Client: My target is RelE, the toxin of a bacterial addiction module.

Its sequence is: MPARLNSSHSGRQYLYTARFLRSLKKCDEGVQNDIIQAVKLFEQGTNNRKLELHKLHGKFKGWYAFSANFTYRVVLRIDKKTTYYLDAGTHEVYE

My starting design, a 90-residue minibinder, is: MKMTKKQRDLGRELADDILFIYEEPTKKGKKKFSKKTKKVMKKVGLKSIPPEVAQAFKNLLKAIEEGPDDDIKPVMAAANRLYDLVEENE

Co-folded model of the target and the binder:
Amino acid sequence: MPARLNSSHSGRQYLYTARFLRSLKKCDEGVQNDIIQAVKLFEQGTNNRKLELHKLHGKFKGWYAFSANFTYRVVLRIDKKTTYYLDAGTHEVYE
Amino acid sequence: MKMTKKQRDLGRELADDILFIYEEPTKKGKKKFSKKTKKVMKKVGLKSIPPEVAQAFKNLLKAIEEGPDDDIKPVMAAANRLYDLVEENE
Repeated sequence: MPARLNSSHSGRQYLYTARFLRSLKKCDEGVQNDIIQAVKLFEQGTNNRKLELHKLHGKFKGWYAFSANFTYRVVLRIDKKTTYYLDAGTHEVYE
Repeated sequence: MKMTKKQRDLGRELADDILFIYEEPTKKGKKKFSKKTKKVMKKVGLKSIPPEVAQAFKNLLKAIEEGPDDDIKPVMAAANRLYDLVEENE
């Protein structure tokens, strides 16, 4: 499924990349719900500390991740007006 | 018409490089990724892949070379489209 643009309260756009959507689809239903809820909380803009939003290092330097649950992270790139959801994966892959 | 694994890997890796690494569209960044995109297009051989995929490569190159200097969204969208099509042509 191609990426889609969504607006939020702040006018920020969200692009859900094909990689992110495919990774989400591969998760079992419980993990999907966790990721969807974490995304909703992130898009509110006031939950960054609860989500443990942080910068990635090494290979992924310059990108961000937040926790969907104990195991899964959502990986994103943040631009001036647009947030790009790049992937969802385990914390062992995205540190 | 089907893509080979090598052709799919090349397209996927290019798209991923752009999605994860493409920084602001500075003169240097545009030049670097324009060259990389052209190299991949030559290795893949655009006449030997589905026309829709070939067009996605061309659209990505155009977005890199002609995109606005202060907005990466056209490049990100084009790279995402290329990724999606390559994955559909497994």

Where does it sit on RelE?

Consultant: The site spans strands carrying RelE's R77, Y84 and L86, a helix carrying A18, R19 and R22, and nearby loops. The binder meets this mix of arginines and nonpolar surface mainly with helices 1 and 4. All structures and binding outcomes here are computed, not measured.

Client: In binder helix 4, E88 only grazes target R22. For predicted binding, is E88I a keep or a toss?

Consultant: Either; predicted binding is about the same, so the starting design stays. The mutant has no reliable pose, which leaves the isoleucine's contacts unknown.

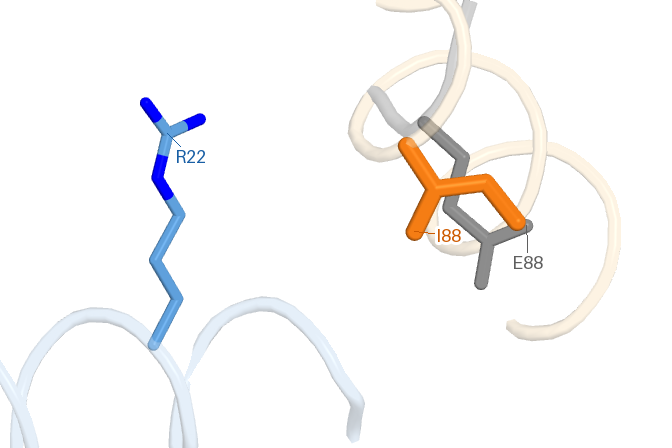
E88I beside target R22, with the old side chain in gray, the new one in orange and the target in blue. The close-ups each come from a single predicted structure, whose polar contacts are dashed; the description keeps to bonds found in a majority of the models.

Client: Binder loop residue E23 brushes target R77. Is binding after E23S predicted to be increased, decreased or unchanged?

Consultant: Decreased, so E23 stays. Serine may give up a loose attraction to the arginine, but the modelled pose is too uncertain to explain the result.

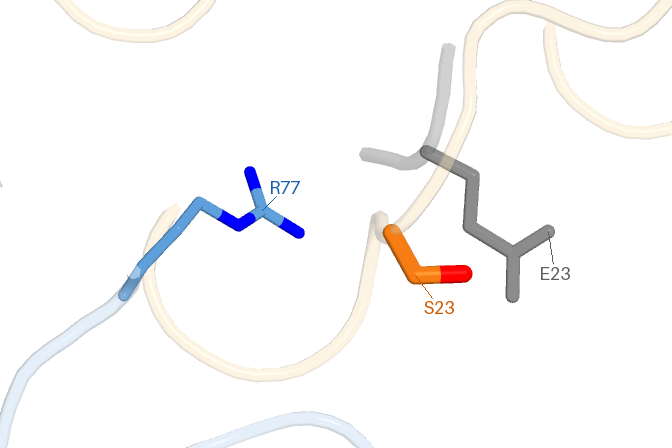
E23S with target R77.

Client: D70, also in a binder loop, lightly touches target K80. Would the binder be expected to bind better or worse after D70E?

Consultant: Neither; it should be similar, and D70 stays. Glutamate makes no lasting contact with RelE. Keeping the same charge at the rim probably changes little.

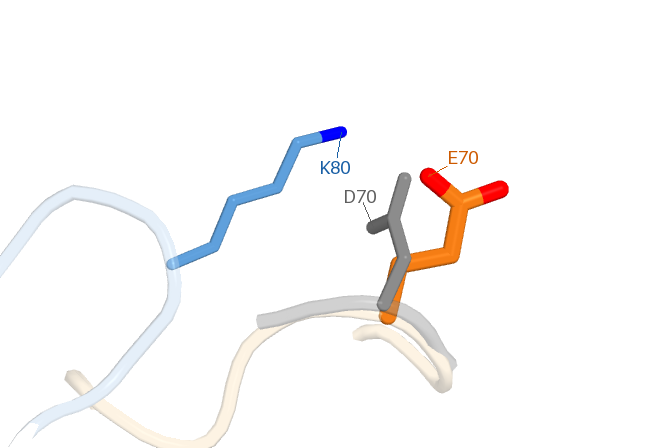
D70E with target K80.

Client: I21, in binder helix 1, has marginal contact with target W63 and R77. Does I21N give RelE a stronger predicted partner?

Consultant: Yes, a far stronger one in the model, and it becomes the best design so far. N21 only skims target K59 and W63, while binder I72 stops resting against target D79. These contacts don't explain so large a gain. Asparagine may suit the backbone where the helix gives way to a loop, but that is conjecture.

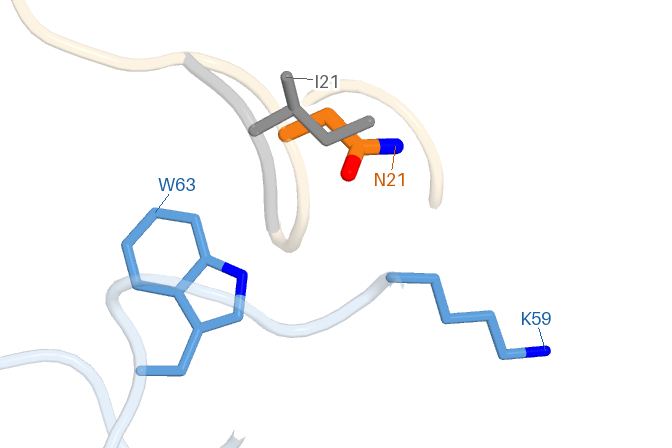
I21N with target K59 and W63.

Client: Binder L19 has a backbone hydrogen bond to target R77. Binder K73 hydrogen-bonds to target Q13 and has a backbone bond to target Y84. Binder D84 lies against target A18 and forms a salt bridge with target R22. True or false: L19M+K73L+D84E is predicted to favor binding over the best design so far.

Consultant: True, and all three edits carry forward. M19 adds contact with target T17, and L73 trades the Q13 bond for packing against target L5; both keep their backbone bonds. The longer E84 leaves the salt bridge, touches target P2 and A18, and hydrogen-bonds to the backbone of target A3. Target R22 now pairs with binder E87, though binder R12 also comes close. Extra nonpolar contact may help, but this mutant cannot assign credit to any one edit.

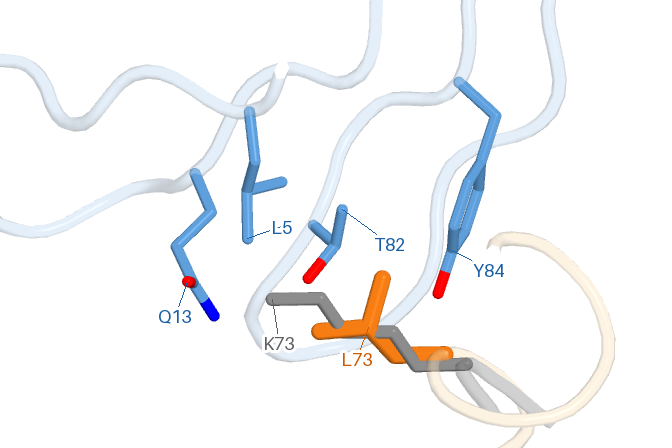
K73L with target L5, Q13, T82 and Y84.

Client: Binder M19 now touches target T17 and has that backbone bond to target R77. In the model, does M19L tighten or loosen the complex?

Consultant: Neither; the modelled complex is about as tight, and M19 stays. Leucine keeps the backbone bond, but the T17 contact goes, as does binder E84's bond to target A3. Neither seems essential, and the previous gain probably comes from K73L, D84E or both.

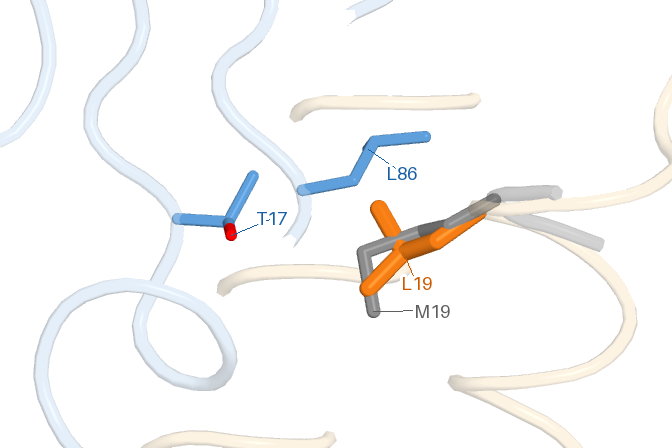
M19L with target T17 and L86.

Client: Back to binder E23, at the fringe of target R77. E23W: keep or toss, by the predictions?

Consultant: Either; predicted binding hardly moves, so E23 remains. Tryptophan lies against target G62, W63 and R77, but binder L73 and E84 lose their backbone bonds with target Y84 and A3, respectively. Gains and losses may cancel. Since tryptophan is tolerated where serine is not, a negative charge cannot be strictly required here.

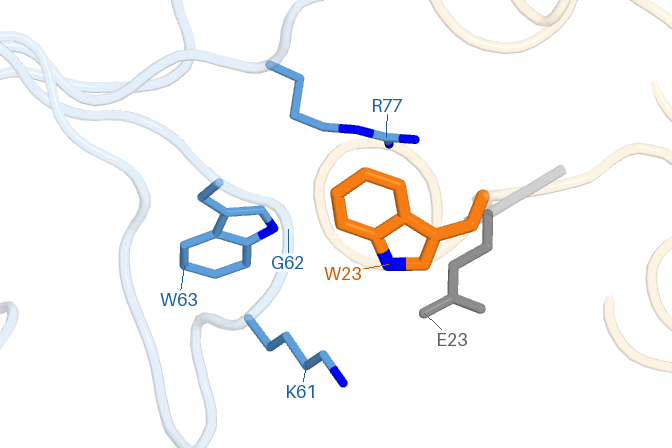
E23W with target K61, G62, W63 and R77.

Client: Binder Y22 has a backbone bond to target R77, and binder I72 rests on target Y84. Binder E84 touches target P2 and A18 and bonds to target A3. How would you classify the predicted effect of Y22Q+I72W+E84H on binding?

Consultant: Greatly decreased, and none of the edits is kept. The binder adopts a different pose, with Q22 against target P2, W72 just reaching target R19, and H84 bonded to the backbone of target K61. Tryptophan may be too bulky for isoleucine's place, but any of the three could drive the shift.

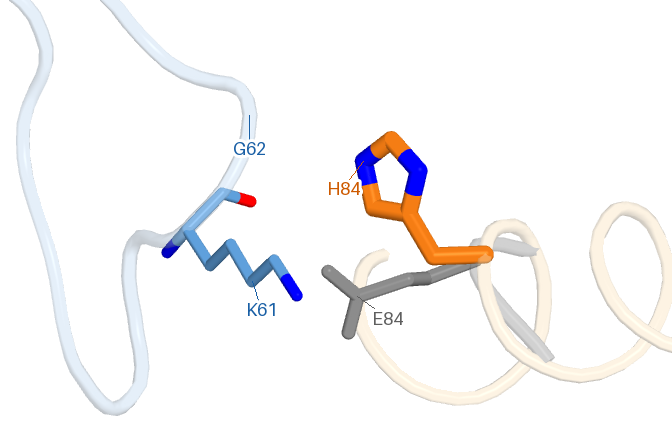
E84H with target K61 and G62, the old binder laid onto the new pose.

Client: R12, in binder helix 1, sits near the like charge of target R22. Would predicted binding be better or worse after R12F?

Consultant: Better, making this the best design so far. F12 itself hardly touches target R22, but binder Y83 now packs against that arginine. Removing the repulsion plausibly lets R22 settle against the binder.

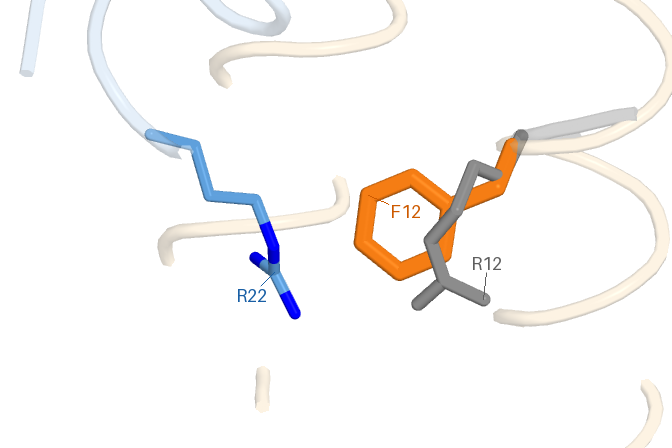
R12F with target R22.

Client: Binder F12 grazes target R22, binder I72 rests on target Y84, and binder M76 lies against target R77 and Y84. Does F12H+I72M+M76Y give RelE a stronger partner in the model?

Consultant: No, a far weaker predicted partner, so the edits are dropped. H12 has no stable contact, and M72 only skims target D79 and Y84. Y76 keeps methionine's contacts and adds a hydrogen bond to target R77. However, binder Y22 loses its backbone bond to that arginine, and target R22 loses both its packing with binder Y83 and a salt bridge with binder E90. These scattered losses probably outweigh the new bond, though no single edit can be blamed.

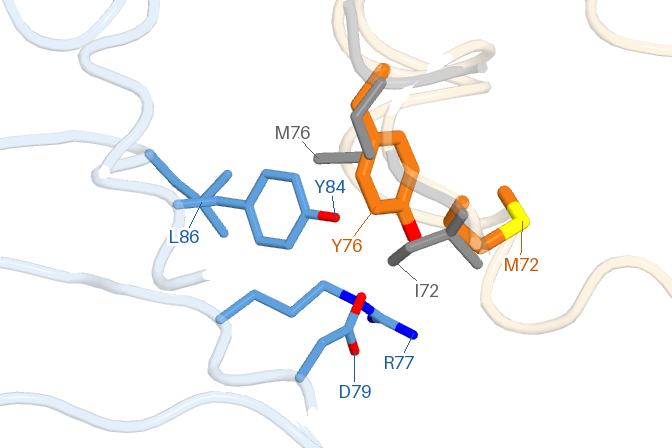
M76Y and I72M with target R77, D79, Y84 and L86.

Client: Binder D71 is near the like charge of target D79. Binder L73 contacts target L5 and Y84, with a backbone bond to the latter. Binder E87 lies against target R22 in a salt bridge. True or false: D71R+L73K+E87K would favor binding in the model.

Consultant: False; it is predicted to disfavor binding strongly and is set aside. R71 finds no steady partner. K73 bonds to target Q13 and still touches target Y84, but loses the L5 contact and the backbone bond. K87 puts a positive charge beside target R22, which gains a hydrogen bond from binder Y83 but loses its salt bridge with binder E90 too. That charge reversal is a likely contributor, although it is not isolated.

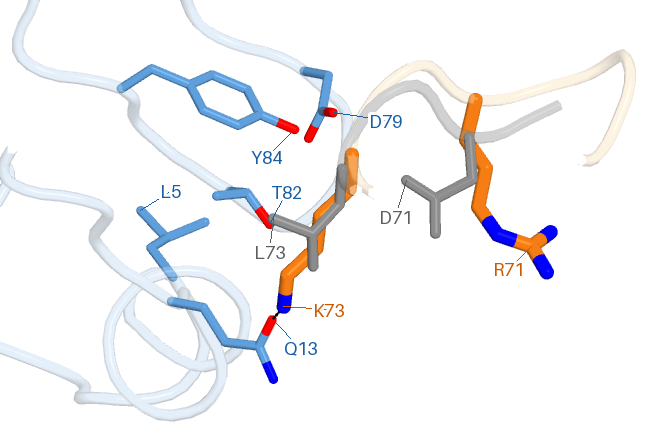
L73K and D71R with target L5, Q13, D79, T82 and Y84.

Client: Binder D71 and L73 have those same contacts, and binder E23 still brushes target R77. Does E23S+D71H+L73I tighten or loosen the modelled complex?

Consultant: It loosens the modelled complex greatly, so nothing carries forward. S23 and H71 only graze target R77 and D79, respectively. I73 meets target T82 instead of L5 and Y84, and lacks the backbone bond. Isoleucine branches closer to the backbone than leucine and may fit poorly, but E23S is already unfavorable alone and may share the blame.

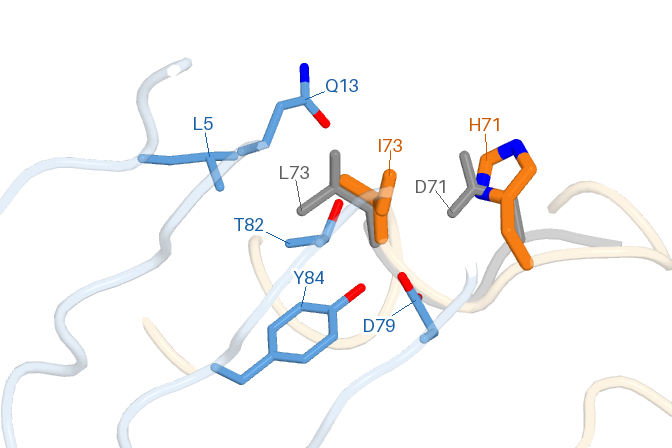
L73I and D71H with target L5, Q13, D79, T82 and Y84.

Client: Binder F12 has just its light contact with target R22. Is F12E a keep or a toss for predicted binding?

Consultant: Toss; predicted binding worsens. E12 forms a salt bridge with target R22, yet binder Y83 no longer packs against that residue, nor binder D16 against target R19. Phenylalanine beats both a positive and a negative side chain here, which suggests that preserving the neighboring packing matters more than pairing charges.

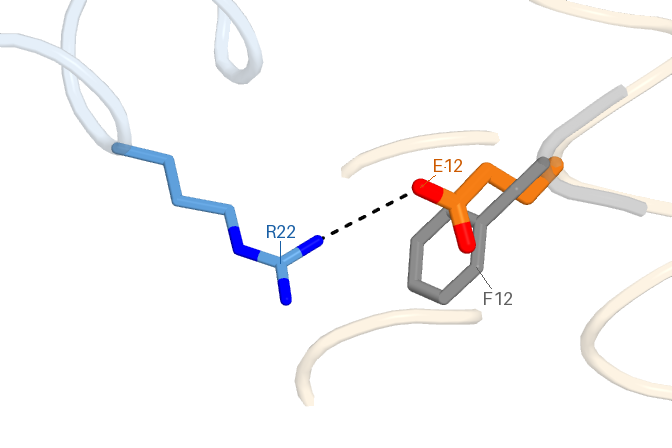
F12E with target R22.

Client: N80, in binder helix 4, sits against target T17 and hydrogen-bonds to the backbone of target A18. Does N80I leave predicted binding increased, decreased or unchanged?

Consultant: Sharply decreased, so N80 stays. No dependable pose emerges. Isoleucine's side chain cannot make asparagine's hydrogen bond, which may be the reason, though its branched shape could also interfere.

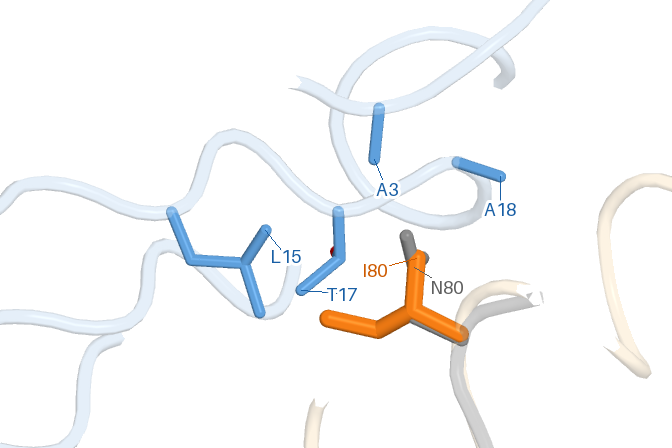
N80I laid onto the earlier design's pose, with target A3, L15, T17 and A18.

Client: With binder N80 still against target T17 and bonded to target A18, would you expect better or worse binding after N80L?

Consultant: Far worse, by the prediction, and N80 is retained. Again the pose is uncertain. Leucine is close to asparagine in size and branching, so the two results together point to a need for the polar amide.

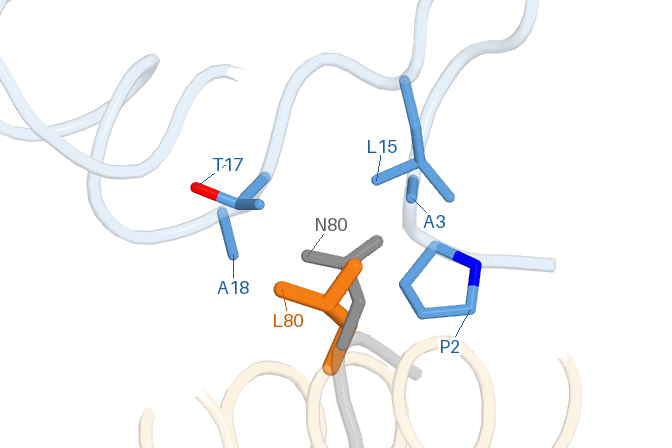
N80L with target P2, A3, L15, T17 and A18.

Client: F20, in binder helix 1, nestles against target R19 and L86 and has a backbone bond to target W63. Does F20L make a stronger predicted partner than the best design so far?

Consultant: No, a much weaker one in the model, so F20 stays. Leucine touches target W63 and L86, but loses the R19 contact and the backbone bond. The larger, flat ring probably spans this patch in a way leucine cannot.

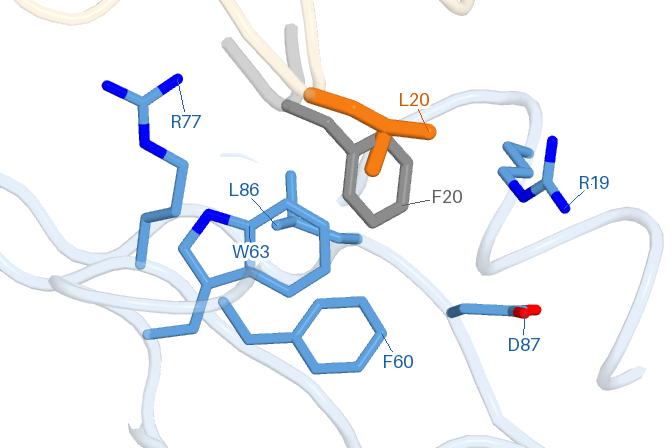
F20L with target R19, F60, W63, R77, L86 and D87.

Client: Which design is best overall?

Consultant: The one carrying R12F+L19M+I21N+K73L+D84E, which is predicted to bind far better than the start and has a confidently modelled interface.

Its sequence is: MKMTKKQRDLGFELADDIMFNYEEPTKKGKKKFSKKTKKVMKKVGLKSIPPEVAQAFKNLLKAIEEGPDDDILPVMAAANRLYELVEENE

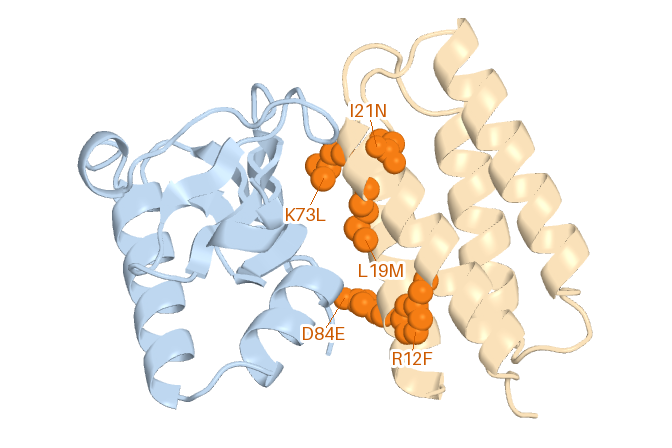
The whole final complex, with RelE in pale blue, the binder in pale orange and the side chains that differ from the start as orange spheres.

Client: What does RelE want from a binder?

Consultant: The predictions most clearly favor an aromatic ring at binder position 20, against target R19 and L86, and an asparagine at 80, bonded to the backbone of target A18. They also favor asparagine over isoleucine at 21, and phenylalanine over arginine or glutamate at 12, although both positions make little direct contact.

The favored design covers target Y84 with nonpolar I72, L73 and M76. It meets target R19 with acidic D16, and target R22 with acidic E87 and E90 plus the ring of Y83, while its E84 reaches RelE's N-terminus. Support for these is less direct, coming from contacts or combined edits. Binder positions 19, 70 and 88 tolerate the edits tried.

The predictions argue against aliphatic residues at binder position 80, leucine at 20, serine at 23 and, more tentatively, positive charge near target R22. They also give no reason to chase a new salt bridge or hydrogen bond at the cost of the packing around it.